Biochemist: What surface of the target does the binder cover?

Structural biologist: A largely hydrophobic patch on a DUF192 domain-containing protein from an unclassified Pseudoalteromonas. It spans strands, loops bearing tryptophans and a helical stretch containing arginine. All structures and changes in binding here are computational estimates, not measurements.

Biochemist: The target sequence is: MKSVFIPIEGKGELELFIANSWWLRFRGLLGRVIKPNQALLITPCSSIHTMWMNYSIDVLYLDKEKRIVAIKRDLKPWKFSACSEAYNLIELLSGQVDYWGFKEGNIIEISG

The starting binder, a nanobody numbered sequentially along its chain, is: QVQLQESGGGLVQAGGSLRLSCAASGTTISYYAMGWYRQAPGKEREFVATISTGGSTYYADSVKGRFTISRDNAKNTVYLQMNSLKPEDTAVYYCAVLDVLIGAVGYWGQGTQVTVSS

Predicted complex (target, then binder):
Amino acid sequence: MKSVFIPIEGKGELELFIANSWWLRFRGLLGRVIKPNQALLITPCSSIHTMWMNYSIDVLYLDKEKRIVAIKRDLKPWKFSACSEAYNLIELLSGQVDYWGFKEGNIIEISG
Amino acid sequence: QVQLQESGGGLVQAGGSLRLSCAASGTTISYYAMGWYRQAPGKEREFVATISTGGSTYYADSVKGRFTISRDNAKNTVYLQMNSLKPEDTAVYYCAVLDVLIGAVGYWGQGTQVTVSS
Repeated sequence: MKSVFIPIEGKGELELFIANSWWLRFRGLLGRVIKPNQALLITPCSSIHTMWMNYSIDVLYLDKEKRIVAIKRDLKPWKFSACSEAYNLIELLSGQVDYWGFKEGNIIEISG
Repeated sequence: QVQLQESGGGLVQAGGSLRLSCAASGTTISYYAMGWYRQAPGKEREFVATISTGGSTYYADSVKGRFTISRDNAKNTVYLQMNSLKPEDTAVYYCAVLDVLIGAVGYWGQGTQVTVSS
């Protein structure tokens, strides 16, 4: 699974795993719960569900330029969330958006 | 290329029943959890029911005991049996293919209107 690291001043590095549509065919590579210093970018994607999950998540909704256009905090299991302005989203464990200091309007720098 | 086509919606009196169908093409639904969602005018889309690949089911509290989700993998089709319908069940109902490992909705249907008159 491809990942990149996002350095955050004063906090360390957030490991970002990248999930595109072909990932849906490789369930074994996705069979783990993400950790507090990890996040999952799902692209393209503007909605998320927590069906069959047993933990809560934070969601960063991003436009095509990777600008945060909306934040959904503490999405509980068995829920749904969407943002029509989003082209991508980043999934994190609940509480991690605030820990890493992400705010609406920030641009997420993703290096290749 | 994946399409989800809902059918079976319509106008029904309170207390009545409807059965929604969701026929899938371009994918094999036996590999995925499936879900039904609904959206009333002016409201956000909300969860209704889901069925796992193994046949386990889960329902929103507002429909528990009245609605039943099922799947027929041979027909590549998911159903929602809706009994004891109430005016507050009025909405457009959407079928969805769910990826339960990453939380993605893979595909949405076009929706079918259900209207429950008092």

Take Y31N+T50N+S52Y+Y58A. The binder's Tyr31, in CDR1, has no stable contact. In CDR2, Thr50, Ser52 and Tyr58 surround the target's Trp52, Thr50 hydrogen-bonding to it and Tyr58 also reaching Trp78. Is this variant predicted to strengthen or weaken binding?

Structural biologist: To weaken it, and no reliable binding pose emerges. Rebuilding the surroundings of the target's Trp52 may spoil the fit, but no single mutation can be blamed.

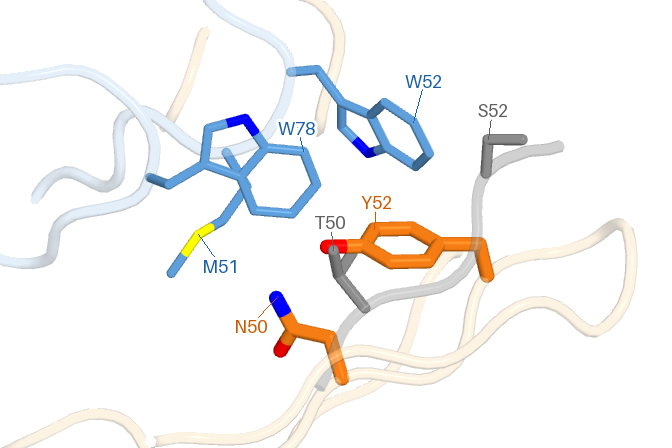
T50N and S52Y near the target's Met51, Trp52 and Trp78, with old side chains gray, new ones orange and target residues blue. Dashes in these pictures mark polar contacts in a single prediction; some don't hold up in repeat predictions, and the text doesn't count them.

Biochemist: The binder's Ala33, in CDR1, grazes the same Trp52 that Thr50 contacts. With A33L+T50I, would predicted binding suffer?

Structural biologist: Yes, it would, and the binder's placement becomes uncertain. Two larger side chains may crowd the tryptophan.

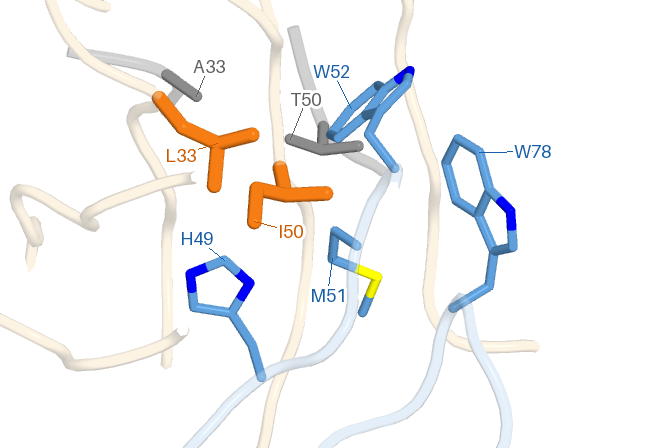
T50I and A33L near the target's His49, Met51, Trp52 and Trp78.

Biochemist: T50V+D99E+L101K+V105I changes Thr50 and part of CDR3. There, Asp99 touches the target's Leu24, forms a salt bridge with Arg27 and hydrogen-bonds to His49 through backbone. Leu101 skims Arg27 and Leu30, and Val105 skims Ser47, His49 and Phe80. Gain, loss or neutral?

Structural biologist: A predicted gain, so this becomes the parent sequence, the basis for further mutations. Ile105 lies against the target's Ser47, Ile48, His49 and Phe80, with a backbone-to-backbone hydrogen bond to Ser47, which the binder's Trp108 now also bonds to. Val50 still contacts Trp52, Lys101 meets Leu30, and Glu99 keeps only the His49 bond. Isoleucine's extra carbon plausibly fills the space better, though the four mutations share the credit.

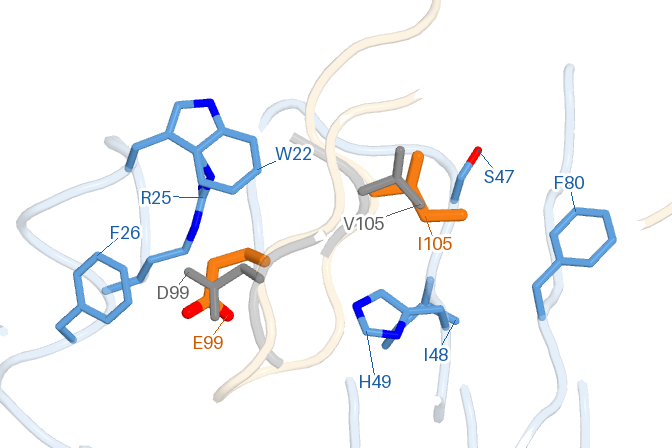
D99E and V105I amid the target's Arg25, Ser47, Ile48, His49 and Phe80.

Biochemist: The binder's Tyr32 now has no steady partner, and Glu99 has its His49 bond. I claim Y32L+E99M binds better than the parent sequence. Agree?

Structural biologist: Disagree; it is predicted to bind far worse, with no dependable pose. A backbone bond need not depend on the side chain, so losing an acid near the target's arginines may matter, as may losing the ring.

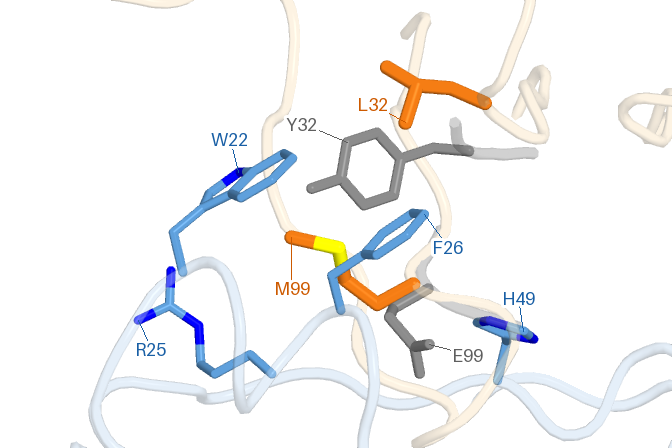
E99M and Y32L near the target's Trp22, Arg25, Phe26 and His49.

Biochemist: Neither Gly106 nor Tyr107 in CDR3 holds a lasting contact. What would you expect from G106A+Y107F?

Structural biologist: Stronger predicted binding, making this the new parent sequence. Ala106 only brushes the target's Arg25, and Phe107 finds no steady partner. Elsewhere, the binder's Tyr32 hydrogen-bonds to Trp22, Glu99 settles against Arg25 and Val50 reaches Met51, while Lys101 leaves Leu30. The benefit may be indirect, perhaps because replacing glycine restrains the loop.

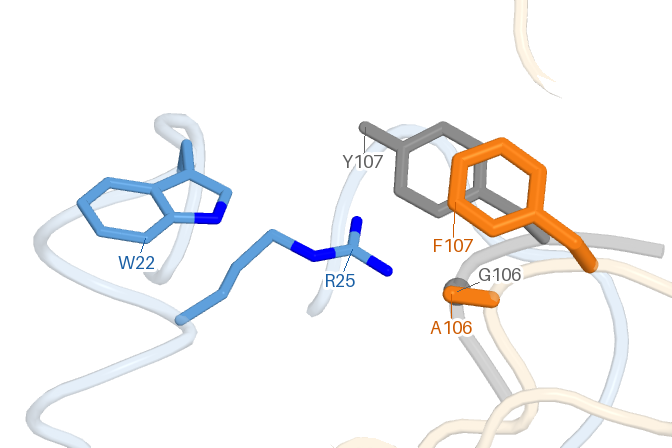
Y107F and G106A with the target's Trp22 and Arg25.

Biochemist: In this parent, the binder's Tyr31 rests on the target's Phe26. Is Y31L worse at binding?

Structural biologist: Yes, worse in the prediction. Leu31 makes no stable contact. Also gone are the Tyr32 bond to Trp22, a salt bridge from Glu99 to Arg25, and Lys101's contact with Phe26. The aromatic ring seems to steady the binder along this helix.

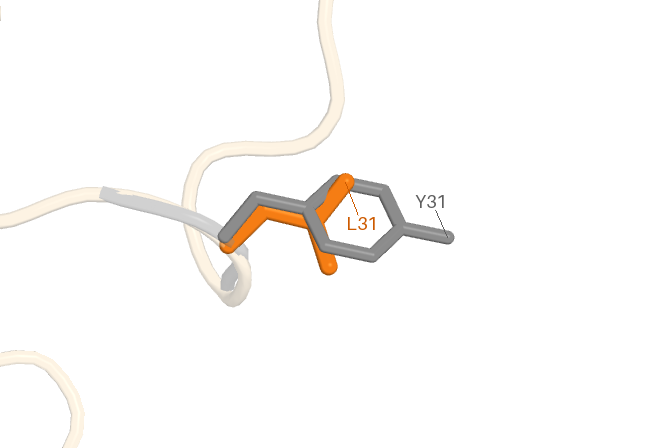
Y31L with the old binder laid onto the new pose, and no target residue near enough to draw.

Biochemist: Consider A33F+V50F+I51W+L98Y. The binder's Ala33 and Val50 contact the target's Trp52, which Ile51 just grazes. Val50 also touches Met51, while Leu98 in CDR3 touches Met51 and His49. Does predicted binding strengthen or weaken?

Structural biologist: It weakens greatly, leaving no trustworthy pose. Four new aromatic side chains probably overfill an area where the target already supplies the bulk.

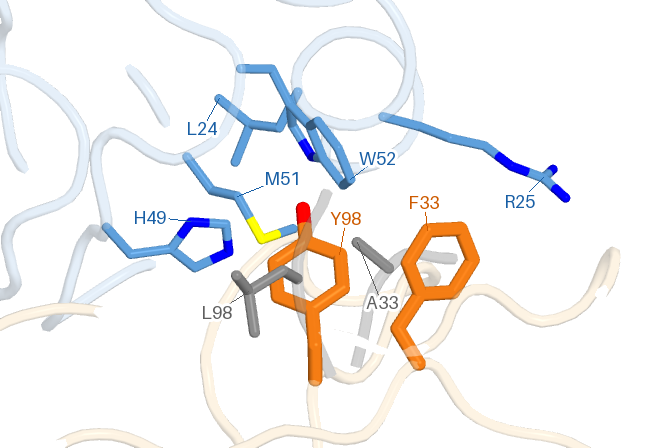
L98Y and A33F near the target's His49, Met51 and Trp52.

Biochemist: Y32F removes the hydroxyl from the binder's Tyr32, which hydrogen-bonds to the target's Trp22. Would binding suffer?

Structural biologist: Yes, according to the prediction. Phe32 loses that bond and merely skims Phe26. With the ring retained, the hydroxyl looks like the useful part.

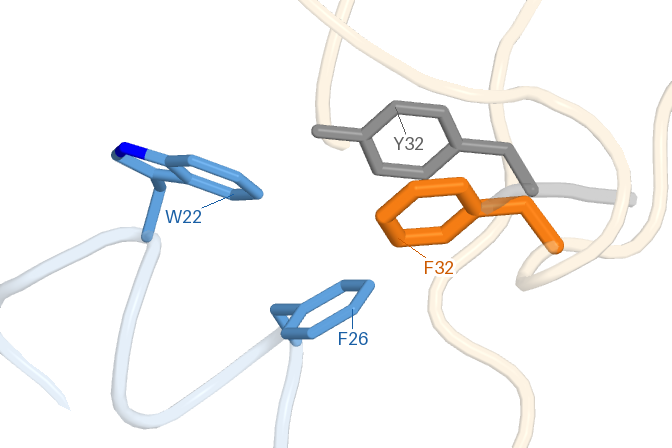
Y32F beside the target's Trp22 and Phe26.

Biochemist: In A33F+E99D+K101Q+I102L, Ala33 starts against the target's Trp52, Glu99 against Arg25 and His49, Lys101 against Phe26 and Arg27, and Ile102 against Arg25, Leu40 and Ile42. Would you label it gain, loss or neutral?

Structural biologist: A large predicted loss, without a credible pose. Phenylalanine may crowd Trp52, or the shorter aspartate may fall short of Arg25; their effects cannot be separated from the others.

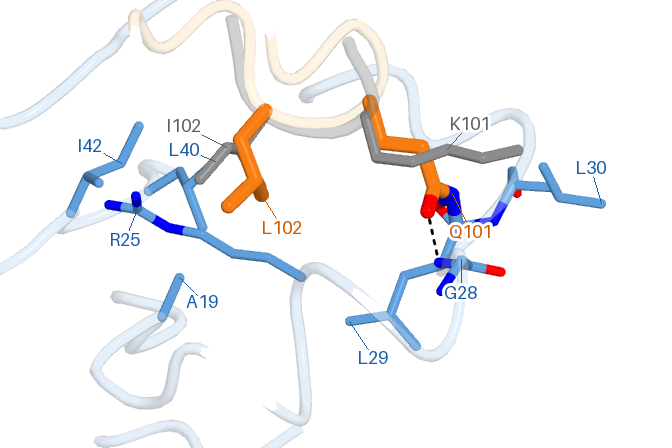
I102L and K101Q near the target's Arg25, Leu30, Leu40 and Ile42.

Biochemist: S52N+E99Y+I102Y+I105V alters the binder's Ser52, beside the target's Trp52, along with Glu99 at Arg25, Ile102 at Leu40 and Ile42, and Ile105 at Ser47 and Phe80. Suppose I say it beats the parent sequence.

Structural biologist: I disagree; computed binding is far worse, and the pose is unresolved. Removing the acid, enlarging position 102 and trimming position 105 could each contribute.

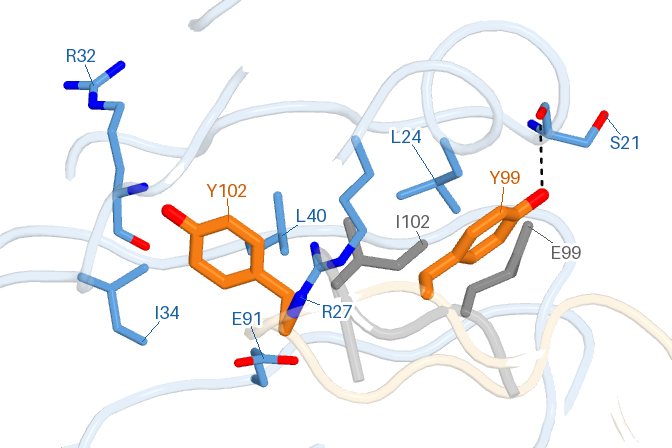
I102Y and E99Y near the target's Leu24, Arg27, Leu40 and Glu91.

Biochemist: What should I expect from Y31E+L98Y+E99D+I102Q? The binder's Tyr31 meets the target's Phe26, Leu98 meets His49 and Met51, Glu99 pairs with Arg25, and Ile102 covers Leu40 and Ile42.

Structural biologist: Much weaker predicted binding, with no convincing placement. Polar side chains at 31 and 102 likely suit their hydrophobic partners poorly, although neither is isolated here.

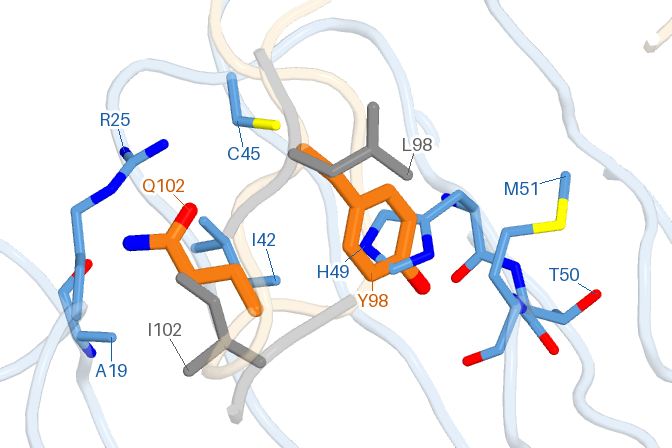
I102Q and L98Y laid onto the parent's pose, near the target's Arg25, Ile42, His49 and Met51.

Biochemist: The binder's Val50 and Ser52 flank the target's Trp52, Glu99 pairs with Arg25, and Gly103 bonds backbone to backbone with His49. Is V50W+S52V+E99A+G103H worse than the parent sequence?

Structural biologist: Yes, far worse as modelled, and no pose is well supported. Alanine cannot form the salt bridge, and big rings at 50 and 103 may block close approach.

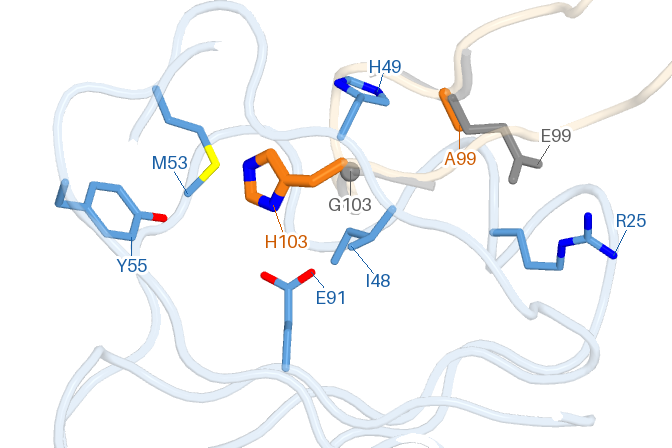
G103H and E99A near the target's Arg25, Ile48, His49 and Glu91.

Biochemist: L98A+I105D replaces the binder's Leu98, on the target's His49 and Met51, and Ile105, spanning Ser47 to His49 plus Phe80. Is binding predicted to strengthen or weaken?

Structural biologist: To weaken sharply, with the pose in doubt. Alanine may leave a gap, and burying aspartate against Ile48 and Phe80 is probably costly.

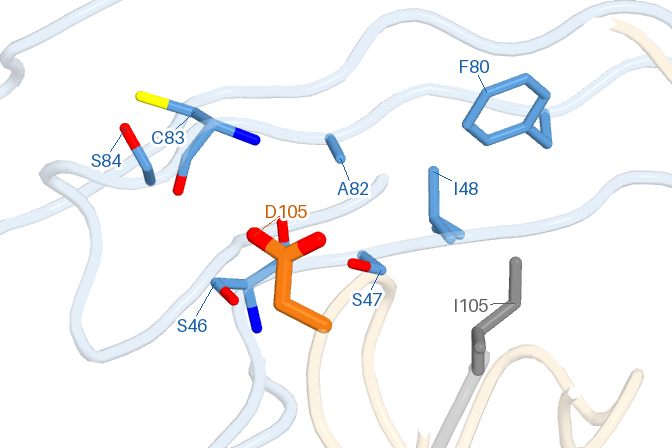
I105D laid onto the parent's pose, near the target's Ser47, Ile48 and Phe80.

Biochemist: The binder's Ala33 and Val100 both lean on the target's Trp52. Would A33W+V100T hurt binding?

Structural biologist: Yes, severely in the prediction, and no firm pose appears. Every variant enlarging position 33 fares worse, suggesting limited room, but each carries other mutations, here a hydroxyl replacing one of valine's methyls.

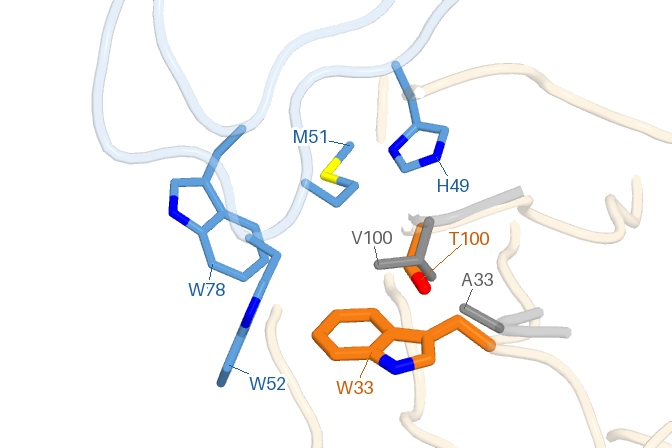
A33W and V100T near the target's Met51, Trp52 and Trp78.

Biochemist: Y31L+I105T changes the binder's Tyr31, on the target's Phe26, and Ile105, on Ser47, Ile48, His49 and Phe80. Gain, loss or neutral?

Structural biologist: A large predicted loss. Leu31 again lacks a steady partner, while Thr105 loses the Ser47 backbone bond and only brushes Ser47, His49 and Phe80. The drop exceeds that of Y31L alone, implying that smaller, polar threonine fills this spot poorly.

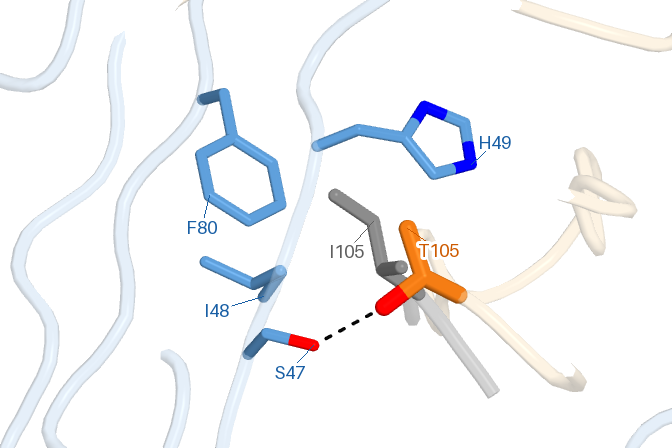
I105T beside the target's Ser47, Ile48, His49 and Phe80.

Biochemist: The binder's Ile102 sits against the target's Arg25, Leu40 and Ile42. I claim I102V binds better than the parent sequence. Agree?

Structural biologist: Agree, it is predicted to bind better and becomes the parent sequence. Val102 keeps the same three partners, so the contacts don't explain the gain. Perhaps one carbon fewer eases a tight fit.

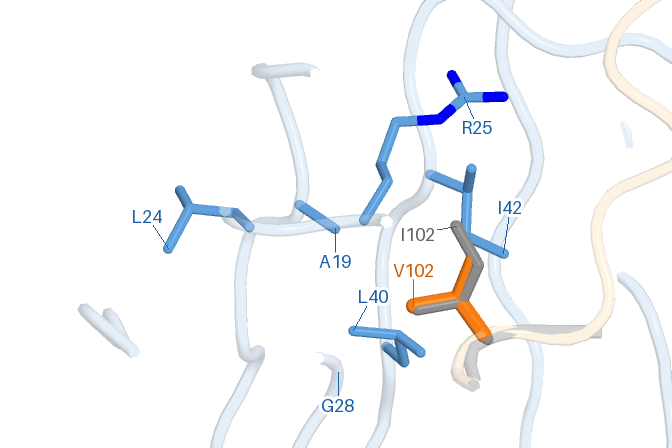
I102V amid the target's Arg25, Leu40 and Ile42.

Biochemist: Which design is best overall?

Structural biologist: That one, carrying T50V+D99E+L101K+I102V+V105I+G106A+Y107F. It is predicted to bind far better than the start, though confidence in its interface is moderate.

Its sequence is: QVQLQESGGGLVQAGGSLRLSCAASGTTISYYAMGWYRQAPGKEREFVAVISTGGSTYYADSVKGRFTISRDNAKNTVYLQMNSLKPEDTAVYYCAVLEVKVGAIAFWGQGTQVTVSS

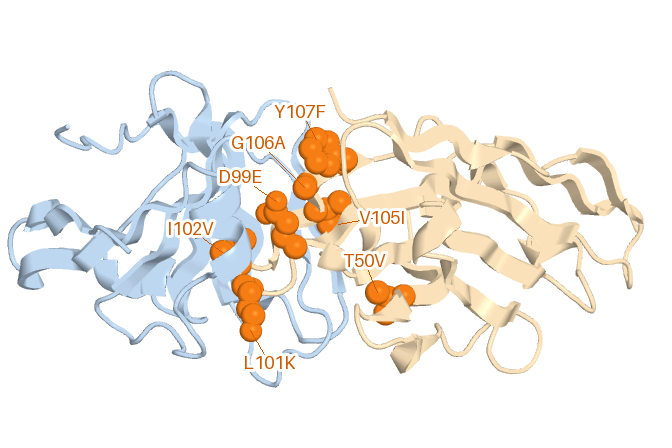
The whole final complex, target pale blue and binder pale orange, with side chains that differ from the start as orange spheres.

Biochemist: What does this target want from a binder?

Structural biologist: The predictions favor a CDR3 that hydrogen-bonds to the target's Ser47 and His49 backbone, with glycine at 103, hydrophobic isoleucine at 105 over Ile48 and Phe80, and compact valine at 102 against Leu40 and Ile42. Along the helix, they favor Tyr31's ring on Phe26, Tyr32's hydroxyl toward Trp22 and glutamate at 99 facing Arg25.

Around the target's Trp52, they favor the binder's small Ala33, Val50, Ser52 and Val100. The binder's Leu98, Phe47 and Tyr58 cover His49, Met51 and Trp78 respectively, while framework Tyr37, Arg45 and Trp108 meet Phe80.

They argue against replacing either CDR1 tyrosine at 31 or 32, and against a polar side chain at 105. Adding bulk around the target's Trp52 or replacing Glu99 also looks unfavorable, though that evidence comes only from combined mutations.